# Tuning a minibinder against a phage gp6-like connector protein

The target is a phage gp6-like head-tail connector protein from Alcaligenaceae.

Target sequence: MLRLIEPIGDELISLEEAVAQVKADGDIEEENTYIEQVLIPGARGIAEEITGSILRKGIYKETIVSGKSLSKGNITKIESVLSGGVPVAFQHHMVAKRSVIIAEQVSSASLLEVQFEAGFDRETCPAQLRSWLLMVIGFMYKDRDLTSKDTKIRNLDFLLSSFTVPSGF

The starting design is a helical minibinder of 73 residues: SFSAETIEALRSNVLLMKDPFGLTDADVDSVVDKAVAENAGGDSDNEEDVERALDSVLKHLKPAVERAERHNQ

Here is the predicted structure of the unmutated complex.
Amino acid sequence: MLRLIEPIGDELISLEEAVAQVKADGDIEEENTYIEQVLIPGARGIAEEITGSILRKGIYKETIVSGKSLSKGNITKIESVLSGGVPVAFQHHMVAKRSVIIAEQVSSASLLEVQFEAGFDRETCPAQLRSWLLMVIGFMYKDRDLTSKDTKIRNLDFLLSSFTVPSGF
Amino acid sequence: SFSAETIEALRSNVLLMKDPFGLTDADVDSVVDKAVAENAGGDSDNEEDVERALDSVLKHLKPAVERAERHNQ
Repeated sequence: MLRLIEPIGDELISLEEAVAQVKADGDIEEENTYIEQVLIPGARGIAEEITGSILRKGIYKETIVSGKSLSKGNITKIESVLSGGVPVAFQHHMVAKRSVIIAEQVSSASLLEVQFEAGFDRETCPAQLRSWLLMVIGFMYKDRDLTSKDTKIRNLDFLLSSFTVPSGF
Repeated sequence: SFSAETIEALRSNVLLMKDPFGLTDADVDSVVDKAVAENAGGDSDNEEDVERALDSVLKHLKPAVERAERHNQ
């Protein structure tokens, strides 16, 4: 199962940017808390659901079978691969935007614990993702029930295509 | 008809795409104008009318961005 160990840096959209986008007064603490704790991470969560990729930079851990892919895209660095708690040599291959990990000198059925860095920070965040997040934060401010299935969200999928992991059959 | 405030809100969504994709001011105006024209008779106080106008904005935004990306290649 994929697990966040530690986020690196701040959210991709700052509270100031989100407040400006939704044209809030900026003086209402309850609204600022809602924007910062609900809307900003919520919009990123929708983008992550659509893309199948990790968008916020951090250190992650996942257990996989050797020779299989990590469950999410946008991996930037493999930090370690353990088999039975012991570090093993490995190869990292990119196949259709997915990270495939092959441990050397272990069976193909072995479970691997992979720790890795993934996601964007504010310097590496693509402009189209940033624009998508701001637009969706604005939509969510007006509609708390908004989901990835909403037509407004689906109309914006073209902005996310370069970090969308192809789905399997 | 849509109020100036509603039209400005529609425009602000298109403006998010201007610099990232190199749209001109004319491109932005064209997207907004098309969306408003397609929803002539819409009422800013009717949430469904505003939603339809926004959907129209997003419909026209995609080809504008794709055109701009080809131009910038």

The site lies on the target's helices, where hydrophobic L134, M135, F139, L156, F158 and L159 mix with polar Q21, Q128, S131, K152 and N155. All structures and effects described here come from calculation, not from experiment. Each mutant is made from the best design so far, the incumbent, and compared with it.

## 1. L16→W and E51→D

Predicted binding is far weaker with L16→W and E51→D. In the incumbent, L16 on helix 1 nestles against target Q21, L134 and M135, while E51 on helix 3 forms a salt bridge with target K152. The mutant cannot be placed reliably. Tryptophan may be too bulky, or aspartate too short.

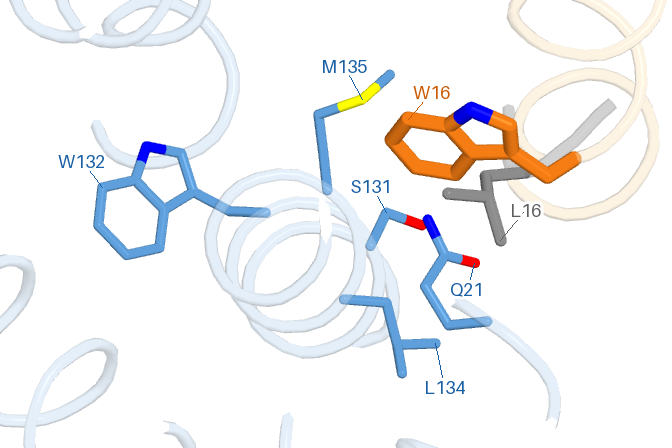
L16→W near target Q21, L134 and M135, with the old side chain gray, the new one orange and target residues blue. Each close-up shows one of several predicted models, with close polar atoms joined by dashes; some don't hold up in repeat predictions, and the text doesn't count them.

## 2. E51→Q and V65→W

The calculation strongly disfavors E51→Q with V65→W. Glutamine lacks the charge that pairs with target K152, and tryptophan may crowd target F158, where the small valine of helix 3 rests. No dependable complex emerges, and either mutation could be responsible.

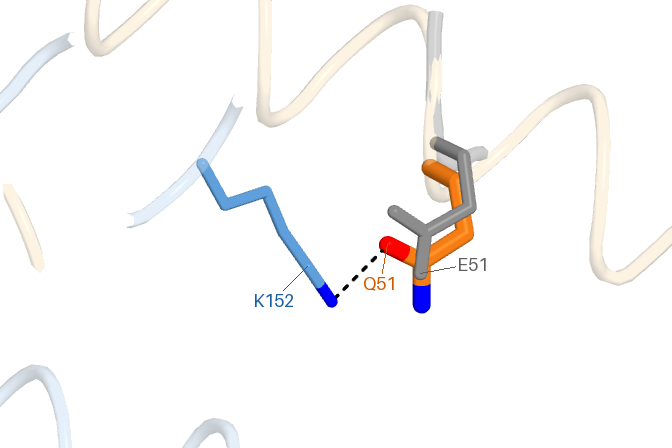
E51→Q beside target K152.

## 3. N13→H and L54→M

Together, N13→H and L54→M make predicted binding much weaker. Binder N13 on helix 1 only grazes target M135 and F139, while L54 on helix 3 lies against target F139 and K152. With the mutant's position uncertain, the effects of the larger ring and the more flexible chain cannot be separated here.

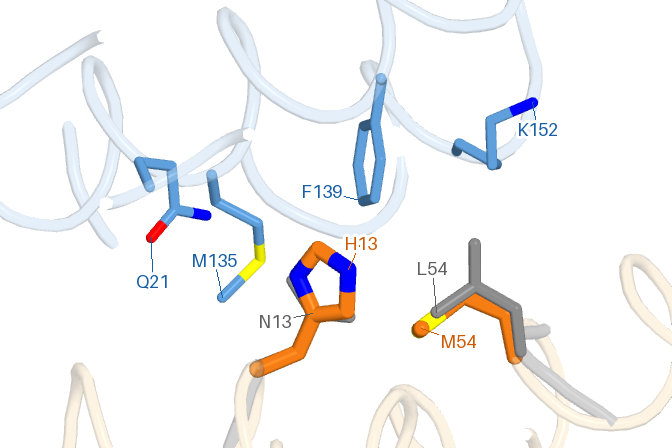
N13→H and L54→M, laid onto the incumbent's pose, with target M135, F139 and K152.

## 4. E8→W

E8→W is disfavored by the calculation. This helix 1 glutamate has no lasting contact with the target, and the mutant finds no clear binding mode, so contacts do not explain the loss.

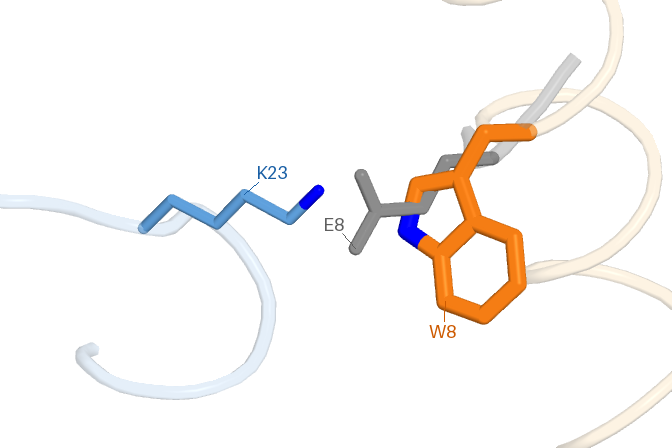
E8→W with target K23.

## 5. E8→D and E51→M

Combining E8→D with E51→M gives weaker predicted binding. Aspartate keeps the charge at a position outside the interface, whereas methionine cannot form the salt bridge to target K152. That lost pairing is a possible cause, but neither mutation is isolated and the complex is uncertain.

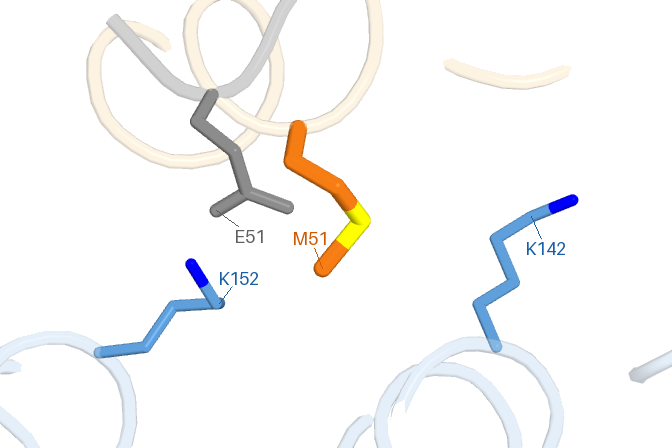
E51→M near target K142 and K152.

## 6. P20→E

P20→E alone makes predicted binding far weaker. The binder's loop proline lightly brushes target A127 and S131, and the glutamate version has no trustworthy placement. Proline restricts the backbone, so it may shape the loop that presents binder F21 to target Q128 and L159.

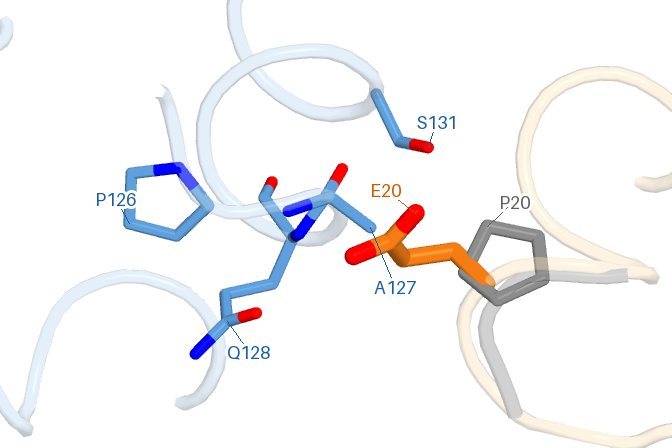
P20→E, laid onto the incumbent's pose, near target A127, Q128 and S131.

## 7. L16→I and M17→Q

The pair L16→I and M17→Q is heavily disfavored by the calculation. Both original helix 1 residues cover target M135, and M17 also reaches target S131 and L159. The mutant does not dock convincingly. Isoleucine branches closer to the backbone and glutamine brings a polar amide to a greasy patch; either could spoil the fit.

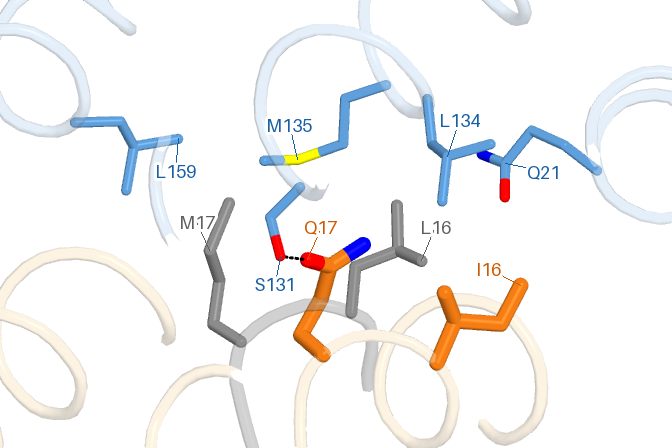
L16→I and M17→Q among target S131, L134, M135 and L159.

## 8. L16→W and V65→W

With L16→W and V65→W, predicted binding is much weaker. Large rings replace the aliphatic side chains that meet target M135 and F158, respectively, and no reliable arrangement results. Crowding is plausible, although neither tryptophan is tested alone.

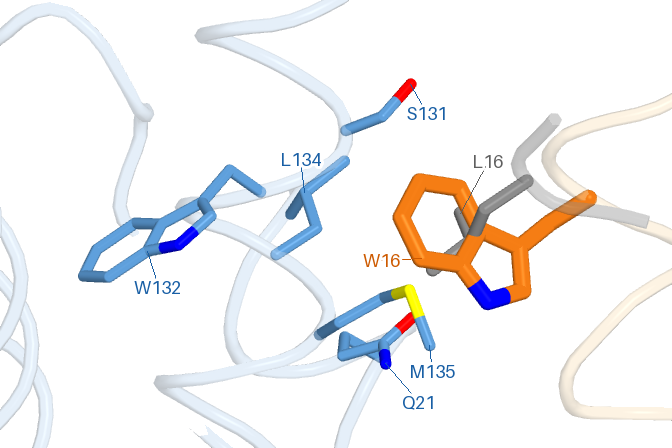
L16→W beside target W132, L134 and M135.

## 9. L16→D and K62→Y

L16→D plus K62→Y is strongly disfavored by the calculation. Aspartate would put a charge against target L134 and M135, while tyrosine replaces a flexible helix 3 lysine lying on target F158. Burying a charge is usually costly, but the mutant's geometry is too uncertain to assign blame.

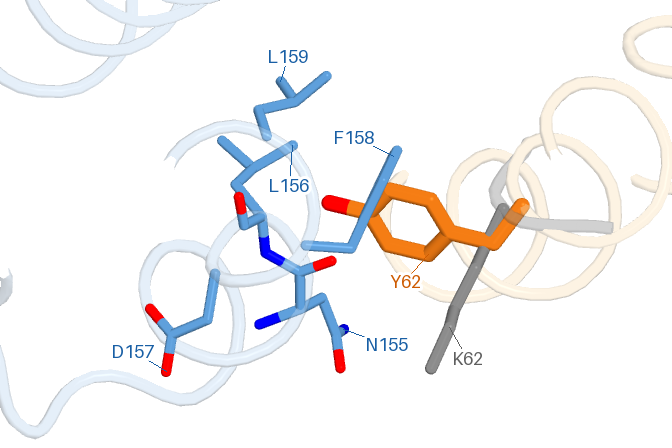
K62→Y, laid onto the incumbent's pose, near target N155, F158 and L159.

## 10. E51→Y and K62→V

Predicted binding becomes far weaker after E51→Y and K62→V. Tyrosine gives up the charge pairing with target K152, and valine, a poorer helix former than lysine, may fall short of target F158. No new contacts can be assigned with confidence.

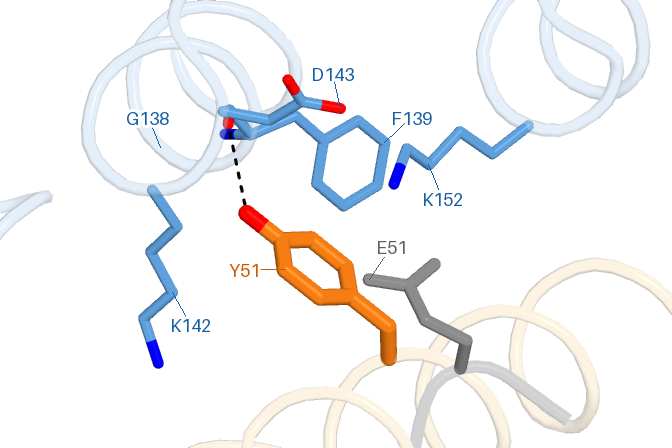
E51→Y among target F139, K142 and K152.

## 11. D55→N

Predicted binding is stronger with D55→N. The helix 3 aspartate only skims target T151, K152 and N155, whereas asparagine rests on target T151 and hydrogen-bonds to target N155. An amide can both donate and accept hydrogen bonds, which may suit this polar patch. Binder E51 also settles against target K152, though near the like charge of target D150. This mutant becomes the incumbent.

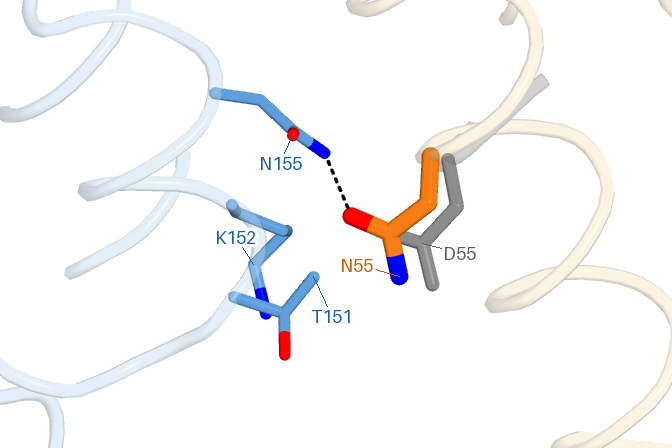
D55→N with target T151, K152 and N155.

## 12. E51→D and K62→L

The calculation heavily disfavors E51→D with K62→L. The incumbent uses these positions to engage target K152 and F158, and the mutant has no well-defined pose. Leucine is hydrophobic, but it may not reproduce the way a long lysine chain lies along an aromatic ring.

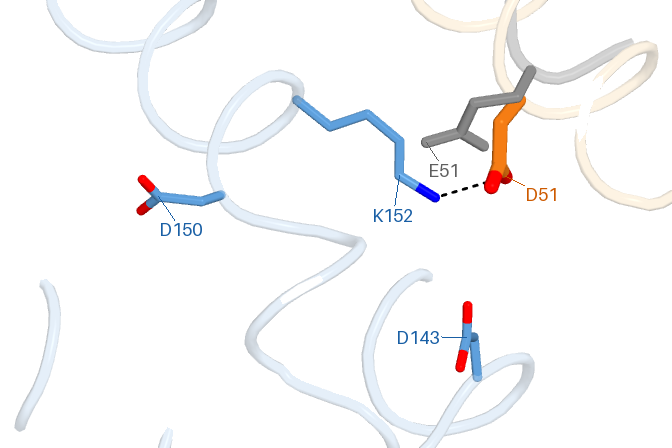
E51→D near target D143, D150 and K152.

## 13. N13→I and E66→F

N13→I and E66→F together give much weaker predicted binding. Binder N13 sits at the margin of target M135 and F139, and E66 on helix 3 has no consistent target partner. The mutant cannot be positioned reliably, and these sparse contacts leave the loss unexplained.

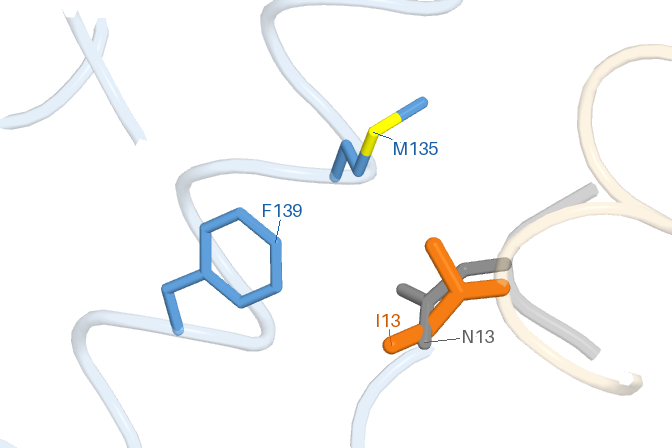
N13→I beside target M135 and F139.

## 14. E51→D

On its own, E51→D leaves predicted binding about the same. Aspartate keeps the salt bridge to target K152 and avoids target D150, but stops packing against that lysine, and binder L16 loses touch with target Q21. The incumbent stays. This tolerance points to K62→L as the problem in mutant 12 and, less directly, to L16→W in mutant 1.

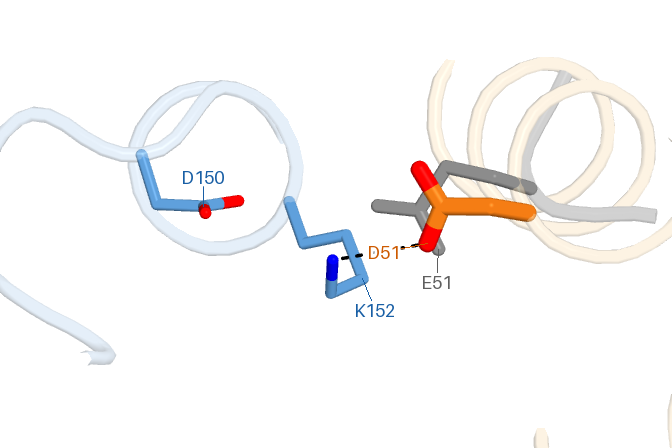
E51→D with target D150 and K152.

## 15. L54→M and N55→D

The calculation favors L54→M with N55→D. Methionine stays on target F139 but leaves target K152, and the restored aspartate gives up the hydrogen bond to target N155. Elsewhere, binder N13 now meets target M135, and binder P20 rests on target A127 with a backbone hydrogen bond to target Q128. Binder L16 parts from target Q21, and binder E51 eases away from target D150 and K152.

This new incumbent differs from the start only by L54→M, so methionine earns the credit, perhaps because its flexibility lets the binder seat differently. By inference, N13→H is the likely liability in mutant 3.

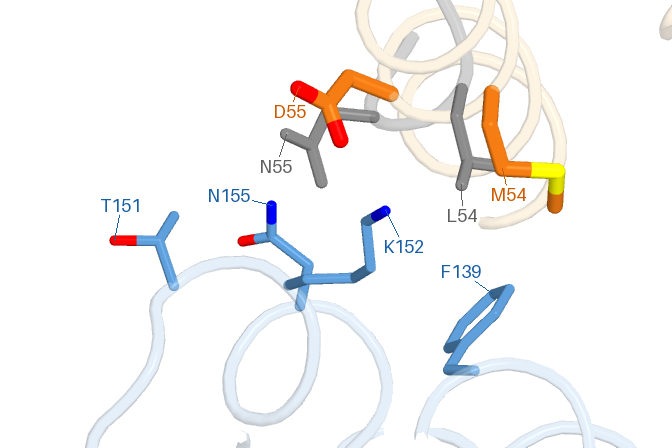
L54→M and N55→D near target F139, T151, K152 and N155.

## 16. A9→S and L58→I

A9→S with L58→I gives stronger predicted binding. Position 9 on helix 1 has no persistent target contact before or after. On helix 3, the incumbent's L58 touches target F139 and L156; isoleucine keeps both and adds target N155. Its branching may fit better, though an indirect contribution from serine cannot be excluded. Both mutations are kept.

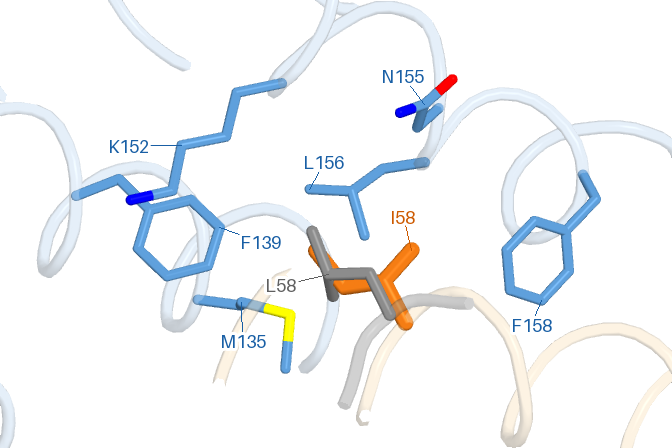
L58→I among target F139, N155 and L156.

## What this target wants from a binder

The best design is mutant 16, which carries A9→S, L54→M and L58→I. Its interface is modelled confidently, and its predicted binding is far stronger than that of the start.

Final sequence: SFSAETIESLRSNVLLMKDPFGLTDADVDSVVDKAVAENAGGDSDNEEDVERAMDSVIKHLKPAVERAERHNQ

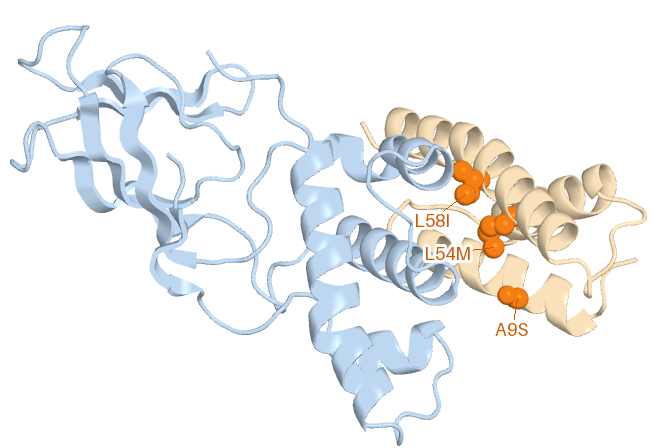
The final complex, with the target pale blue, the binder pale orange and side chains that differ from the start as orange spheres.

The predictions favor a largely hydrophobic face. On helix 1, binder L16 and M17 cover target L134, M135 and L159, with a backbone hydrogen bond from L16 to target S131 and the small, polar N13 alongside. In the loop, rigid P20 and aromatic F21 meet target A127, Q128 and L159.

On helix 3, the calculation prefers flexible M54 and branched I58 against target F139, while binder L61, the long chain of K62 and compact V65 surround target F158. Either acid is tolerated at binder position 51, although its salt bridge is not among the final contacts. Asparagine at binder position 55 is favored alongside L54 and is untested with M54.

The predictions argue against glutamate at binder position 20 and tryptophan at 8, and probably against histidine at 13, tryptophan at 16 and leucine at 62. Polar or charged residues at 16 and 17, uncharged ones at 51 and tryptophan at 65 appear only in disfavored pairs, so those warnings are less certain.